Tuning an antibody Fv against a Vibrio cytoskeletal protein

The target is a polymer-forming cytoskeletal protein from Vibrio ishigakensis, or possibly one domain of it.

Target sequence: MVEQGNILGDLIVSDRYELLGMCTGNVIVQRNSVLYLYGIVSKSITLEPGSKAFIQGIVGGDIINNGGHYSITGSVLGNIIEPSEIE

Starting Fv: VH: DVQLVESGGGLVQPGGSLRLSCTVSGITYSRYLTTWVRQAPGKGLEYIGYIASSGNTGYADSVKGRFTISKDTSKNTVYLQMNSLRAEDTAVYYCARGDTDEFYMDLWGQGTLVTVSS VL: DIQMTQSPSTLSASVGDRVTITCQSSQNLLSNLVISWYQQKPGKAPKLLIYWLSNLESGVPSRFSGSGSGTEFTLTISSLQPDDFATYYCAGLGNGPMWTFGQGTKLEIK

In silico complex, binder last:
């Protein structure tokens, strides 16, 4: 999916998704799905197990990693939250 | 109500340093972005840089390497440290704040004047 | 980086006139929703008028409107009132993130 426009509200990414516009909400990248972010995610991105995100644009919130992979060449204004470990 | 108050402006010689403060009173966003914007006398608005509530910062090229933005969350205060000041840095300095997920500035202080002259 | 170019630099108009201020980006923005418009009166801080291209900030009269696409964006005042004589700035967002203001449009009484 290639989206050049804006998405008002949350986005759930399945399979392969290229976002060139702005999502005003949170993004959930489902299991084994791939996000290519060229535009803006206003809030947070959550990565489910096996997911991938290639972030060239801007994320206003956090990257919440629940078992995916990411590459950041753009900007993330929030925190990167990795899976917690039991000590 | 939420208010932003800048302070620390004044007269400084070229090559000097000055630290501005931006103090927030009232309840604001859980995720916020504080920006510094300056306006030279009779001129337009110029973005300087930001600090996010996460602590992430960025700067305009015109001030990169000379200006540093920091915060003290216990004092609800953001700082602009200005070093190696030049005559062209003479301006009213505003701090402005918005939610990090909206990318616009809906809260502005009244500004503090910095004059760089010998 | 992105430059925002406003036109005209000065606009003379009468109460009741319809006025349009244009802002052009030097390249495509990441989204047109990053466009905002600010009003500034002498000796005062800027005030947000319009966010996300076309949304009016609370308390802003409905005679103000924003629009645009691609690299060209407009602020329109449908029937100019005495309180509207001020300087207007557009702002856009580039990578970094980095806000860039237009140089301003001074709206004066004709």
């Amino acid at each position: 999916m290639v989206e050049q426009g804006n998405i008002l509200g949350d986005l759930i990414v399945s399979d392969r998704y290229e976002l060139l516009g702005m999502c005003t909400g949170n993004v959930i990248v489902q299991r084994n799905s791939v996000l290519y972010l060229y535009g803006i995610v206003s809030k947070s991105i959550t990565l489910e197990p096996g997911s991938k995100a290639f972030i060239q644009g801007i994320v206003g919130g956090d990257i919440i990693n629940n078992g995916g992979h990411y590459s950041i060449t753009g900007s993330v204004l929030g925190n990167i939250i990795e899976p917690s470990e039991i000590e | 109500d939420v208010q932003l108050v800048e302070s620390g402006g004044g007269l400084v010689q070229p090559g000097g340093s000055l630290r501005l403060s931006c103090t927030v009173s009232g309840i604001t966003y859980s995720r916020y972005l504080t920006t510094w914007v300056r306006q030279a006398p009779g001129k337009g608005l110029e973005y300087i840089g930001y600090i996010a509530s996460s602590g992430n910062t960025g700067y305009a090229d015109s001030v990169k390497g000379r200006f540093t933005i920091s915060k003290d969350t216990s004092k609800n205060t953001v700082y602009l440290q200005m070093n190696s000041l030049r005559a062209e840095d003479t301006a009213v300095y505003y701090c402005a704040r918005g939610d990090t997920d909206e990318f616009y500035m809906d809260l502005w202080g009244q500004g503090t004047l910095v004059t760089v002259s010998s | 980086d992105i430059q925002m170019t406003q036109s005209p630099s000065t606009l003379s108009a009468s109460v009741g006139d319809r006025v349009t201020i244009t802002c052009q980006s030097s390249q495509n923005l990441l989204s047109n929703l990053v466009i905002s418009w600010y009003q500034q009166k002498p000796g005062k801080a800027p005030k947000l008028l319009i966010y996300w291209l076309s949304n009016l900030e609370s308390g802003v009269p409905s005679r103000f409107s924003g629009s645009g696409s691609g690299t060209e964006f407009t602020l329109t005042i449908s029937s100019l009132q005495p309180d509207d004589f001020a300087t207007y700035y557009c702002a856009g967002l580039g990578n970094g993130p980095m806000w860039t203001f237009g140089q301003g449009t001074k709206l004066e009484i004709k």

Every structure and outcome here is computed rather than measured, with each design judged at its predicted interface.

The first candidate is L:N32->D, in CDR-L1 (H: and L: mark the binder's heavy and light chains, each numbered sequentially, and target residues have no prefix). In this model, the change appears to leave the binder no better or worse at binding the target. The asparagine hydrogen-bonds to the target's N6, and so does the similarly shaped aspartate, which suggests that the added charge matters little. The starting design remains the template, the best design so far and the one on which the next candidate is built.

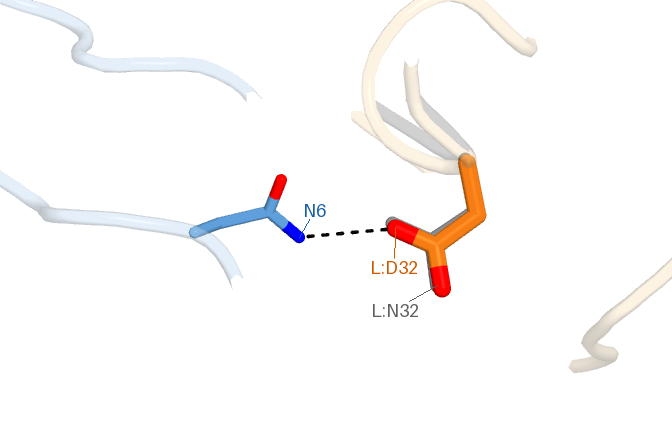
L:N32->D beside N6, with the old side chain in gray, the new one in orange and the target residue in blue. Each close-up shows one of several predicted models, with close polar atoms joined by dashes; only those that persist from model to model count as bonds in the text.

H:T100->M, in CDR-H3, is likely a wash. Threonine hydrogen-bonds to the backbone of G60, while methionine gives up that bond and rests against L77. Elsewhere, L:V34 gains a contact with I40 and H:F103 loses one with S42. The new hydrophobic contacts may roughly repay what is lost, and the template stays as it is.

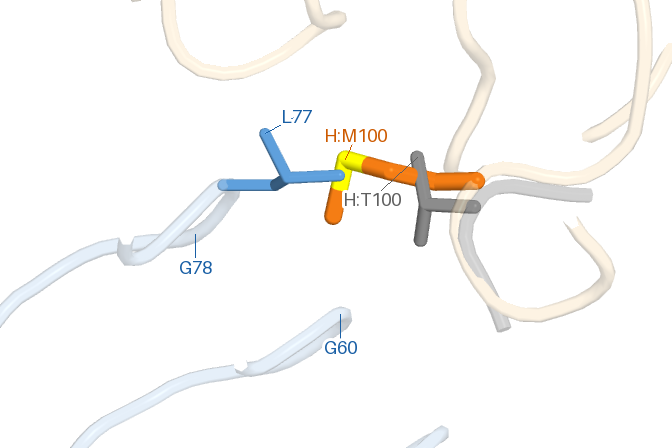
H:T100->M with the target's G60, L77 and G78.

Next door, H:D101->S is predicted to benefit the interaction with the target. Both residues lie against S42 and hydrogen-bond to it through their own backbone, but the aspartate also touches K43. Losing a contact does not explain a gain. One possibility is that the aspartate, which forms no salt bridge with that lysine, pays more for being partly shielded from water than a neutral serine does. This candidate becomes the template.

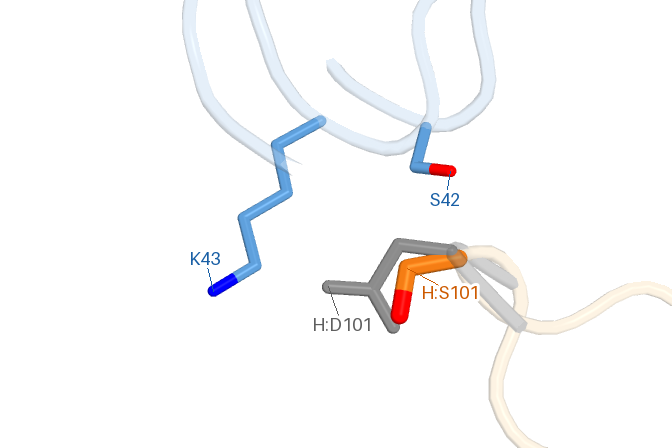
H:D101->S with the target's S42 and K43.

The next candidate pairs H:F103->S in CDR-H3 with L:L33->H in CDR-L1, and in this model it appears far worse at binding. In the template, the phenylalanine covers M22, I40 and I58, and the leucine sits against N6 and M22. The variant cannot be placed on the target with confidence, so its contacts are unknown. Putting two polar residues against a greasy patch is a plausible cause, though the blame cannot be divided between them. Neither is kept.

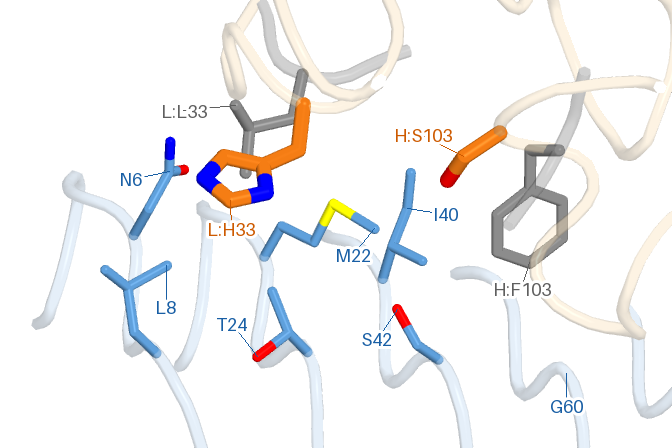
L:L33->H and H:F103->S among the target's N6, L8, M22, T24, I40, S42 and G60.

H:N56->R, in CDR-H2, likely makes little difference. Asparagine hydrogen-bonds to the backbone of V76, L77 and G78. Arginine keeps only the V76 bond but also leans on L77, so packing from its long side chain may offset the missing bonds. The template keeps its asparagine.

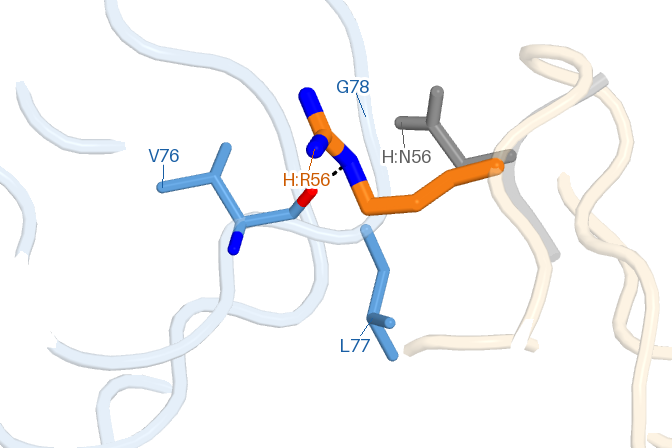
H:N56->R alongside V76, L77 and G78 of the target.

With H:S54->T in CDR-H2 and H:F103->L together, the predicted interaction suffers. Threonine does what serine did, bonding to the L77 backbone and touching G78. Leucine, however, reaches only I40, where phenylalanine also reached M22 and I58. Meanwhile H:T100 picks up L77, and H:N56 loses its bond to G78. Thinner coverage of the hydrophobic patch looks like the main cost, but neither change is tested alone. Both are dropped.

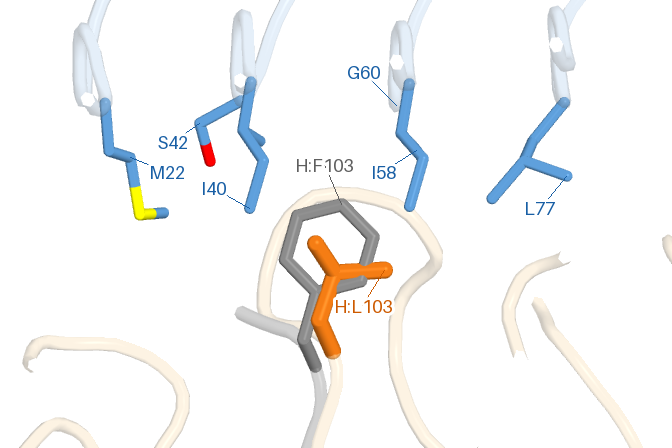
H:F103->L with the target's M22, I40, S42, I58, G60 and L77.

L:L93->N, in CDR-L3, is likely a large setback. The leucine only grazes I40 and I58, the asparagine makes no lasting contact, and the backbone of L:G96 loses a hydrogen bond to S75. These differences seem small for so steep a fall. The leucine may help shape the loop or shelter the edge of the hydrophobic patch, jobs that a polar amide would do poorly. It stays in the template.

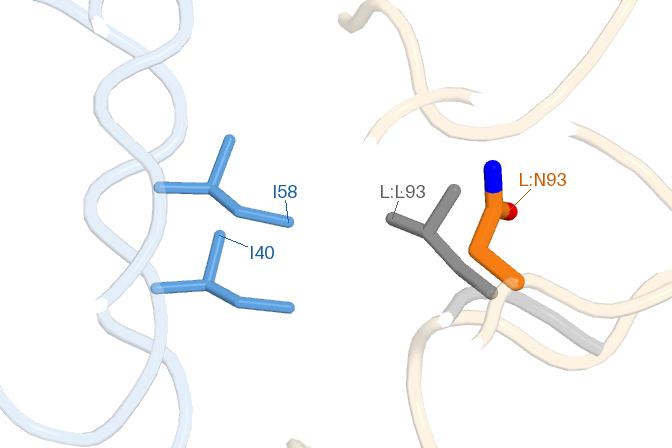
L:L93->N near the target's I40 and I58.

Combining H:T100->S in CDR-H3 with L:P97->V in CDR-L3 appears, in this model, to leave the binder better at binding the target. Serine preserves the hydrogen bond to the G60 backbone. Valine settles against I58, whereas proline lay on L77, and H:L33 now makes contact with L77. The bond from L:G96 to S75 disappears, so it is evidently dispensable here. Fuller hydrophobic packing may explain the gain, though the credit belongs to the pair. Both changes join H:D101->S in the template.

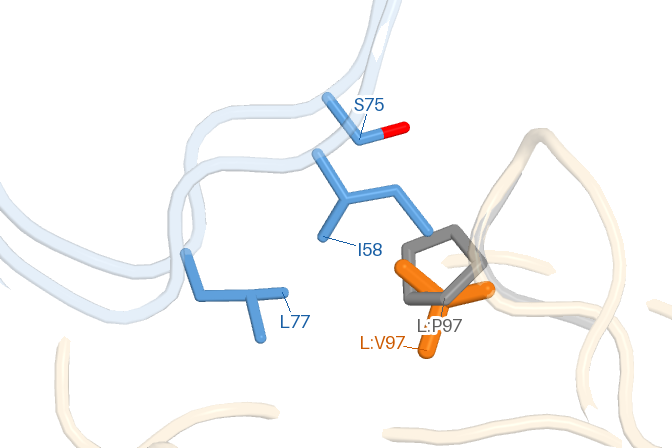
L:P97->V with the target's I58, S75 and L77.

The interaction between the target and the L:G96->N variant is predicted to be essentially unaffected. Glycine and asparagine both just brush S75 from this spot in CDR-L3, so the added amide seems to find nothing useful to do. The template is unchanged.

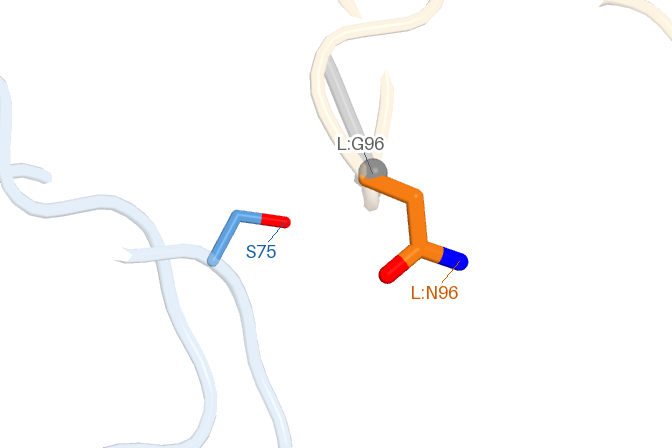
L:G96->N next to the target's S75.

Together, H:A52->G in CDR-H2 and L:G94->F in CDR-L3 appear to weaken modelled binding. Without alanine's methyl group, H:52 hardly reaches L77, and the new ring at L:94 only skims I58, as the glycine did. Other contacts shift: H:S54 bonds to the G78 backbone, H:N56 meets L77, H:F103 meets G60, and H:S101 stops packing against S42. The cost could come from the lost methyl or from forcing bulk into a glycine position. Neither change goes forward.

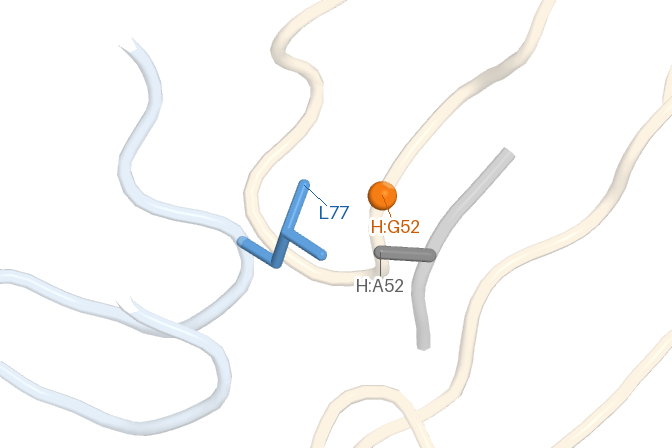
H:A52->G beside the target's L77.

H:S54->G is likely a setback. Serine hydrogen-bonds to the L77 backbone and fits against G78, while glycine has only glancing contact with L77, G78 and N79. H:S101 also loses its packing against S42. An exposed stretch of target backbone offers polar partners, and removing the hydroxyl probably wastes one of them. The serine stays.

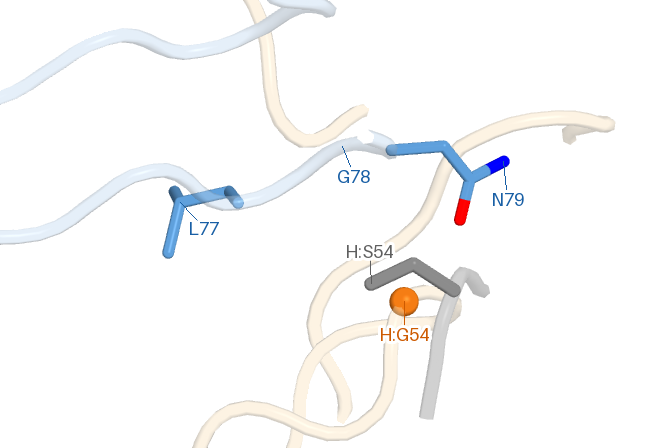
H:S54->G with L77, G78 and N79 of the target.

With H:A52->F, the predicted interaction suffers badly. The ring touches both L77 and G78, where alanine touched only L77, and H:N56 gains a bond to the L77 backbone, while H:S100 loses its bond to G60. The contacts alone do not account for the size of the drop. A reasonable inference is that the ring is too large for the space and disturbs the fit of the surrounding loops. The template keeps alanine.

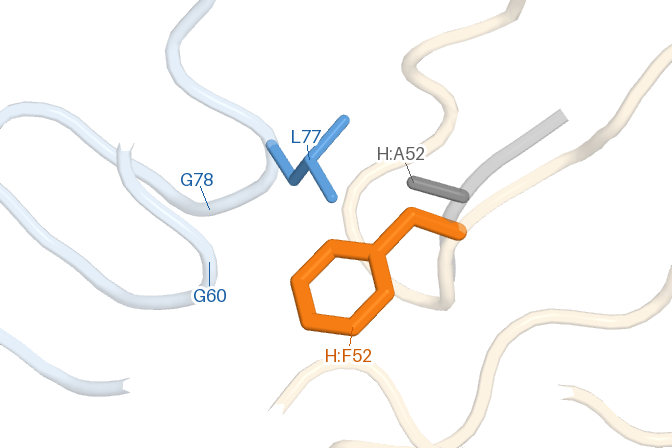
H:A52->F with the target's G60, L77 and G78.

In this model, H:N56->H appears to leave binding about where it was. In the current template, asparagine bonds to the backbone of V76 and G78. Histidine retains the G78 bond and adds packing against L77. As with arginine, a polar side chain seems able to trade some hydrogen bonding for contact with that leucine. The change is not adopted.

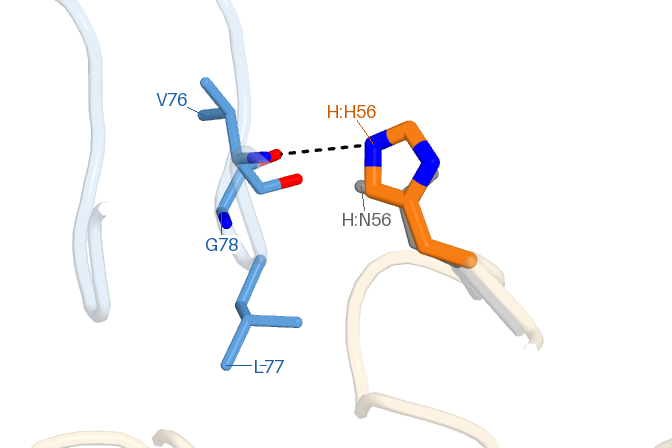
H:N56->H alongside the target's V76, L77 and G78.

L:N32->H with L:L93->Y is likely a major step backward. Histidine loses the hydrogen bond to N6 and scarcely touches it. The leucine at L:93, which in this template sits against I58, gives way to a tyrosine with no stable target contact. H:F103 gains S42, but the packing of H:S101 on S42 and of L:W52 on T24 is lost. Each change removes a direct contact, so either could be responsible, and both are discarded.

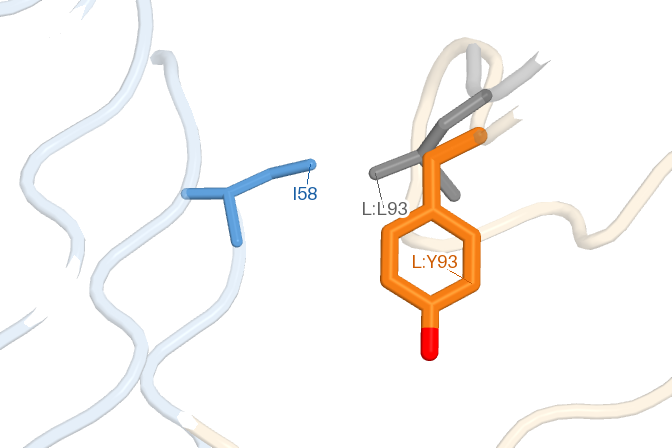
L:L93->Y near the target's I58.

The interaction with the H:Y50->L variant, altered in CDR-H2, is expected to suffer. Tyrosine lies against L77, whereas leucine makes no consistent contact with the target. Hydrophobic character alone seems insufficient here, probably because the shorter side chain cannot span the gap. The tyrosine is retained.

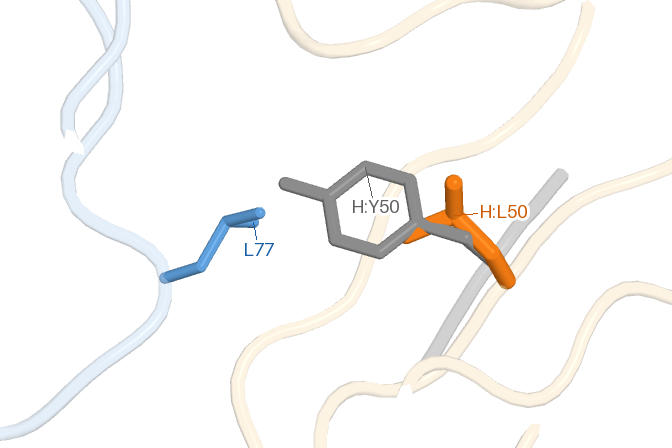
H:Y50->L beside the target's L77.

In this model, H:F103->Y with L:L93->W appears to leave the binder much worse at binding the target. Tyrosine still covers M22, I40 and I58, but touches S42 in place of L77. Tryptophan, despite its size, only grazes the I58 that leucine packed against. The hydroxyl may be awkward in a greasy site, or the indole may not fit, and this candidate cannot separate the two. The template stands.

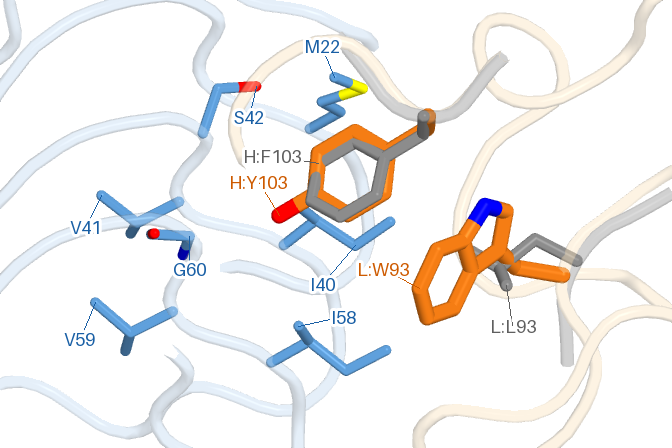
H:F103->Y and L:L93->W among the target's M22, I40, V41, S42, I58, V59 and G60.

The best design overall carries H:T100->S, H:D101->S and L:P97->V. It is predicted to be far better than the starting Fv, and its interface is modelled with confidence.

Final Fv: VH: DVQLVESGGGLVQPGGSLRLSCTVSGITYSRYLTTWVRQAPGKGLEYIGYIASSGNTGYADSVKGRFTISKDTSKNTVYLQMNSLRAEDTAVYYCARGDSSEFYMDLWGQGTLVTVSS VL: DIQMTQSPSTLSASVGDRVTITCQSSQNLLSNLVISWYQQKPGKAPKLLIYWLSNLESGVPSRFSGSGSGTEFTLTISSLQPDDFATYYCAGLGNGVMWTFGQGTKLEIK

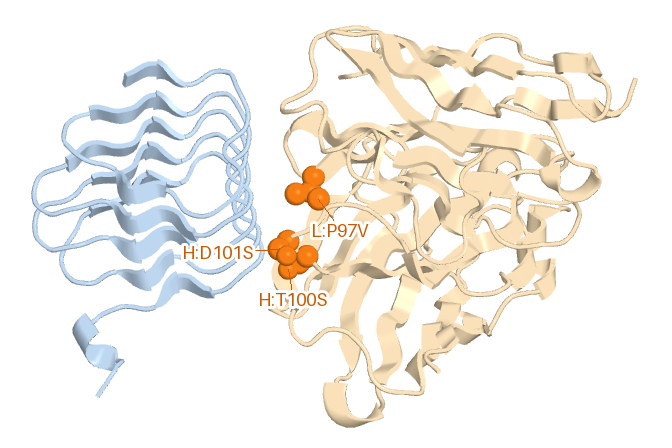
The whole final complex, with the target in pale blue, the binder in pale orange and the side chains that differ from the start as orange spheres.

The predictions favor a binder that covers two neighbouring hydrophobic features with side chains of well-matched size. One is the patch of M22, I40 and I58, met by phenylalanine at H:103, leucines at L:30, L:33 and L:93, and valine at L:97. Every candidate that replaces H:F103 or L:L93 fares worse, although only L:L93->N is tested alone. The other is L77, surrounded by H:L33, H:Y50, H:A52 and H:F103. There, H:50 seems to need the reach of an aromatic ring and H:52 something as small as alanine.

Around this core, the predictions favor compact polar residues, several of which bond to the target's backbone. These include a hydroxyl at H:54 for L77, serine at H:100 for G60, and asparagine at H:56 for V76 and G78, where arginine or histidine does about as well. Beside S42, serine is preferred to aspartate at H:101, and either asparagine or aspartate at L:32 serves N6. The salt bridge from H:R31 to D62, the bond from L:S31 to N6 and the contact of L:W52 with T24 are also part of the final interface, but no candidate changes those residues.

The changes to avoid, by these predictions, are polar residues facing the hydrophobic patch, a bulky ring at H:52 and probably at L:93, and shorter side chains that give up the contacts at H:50 or H:54.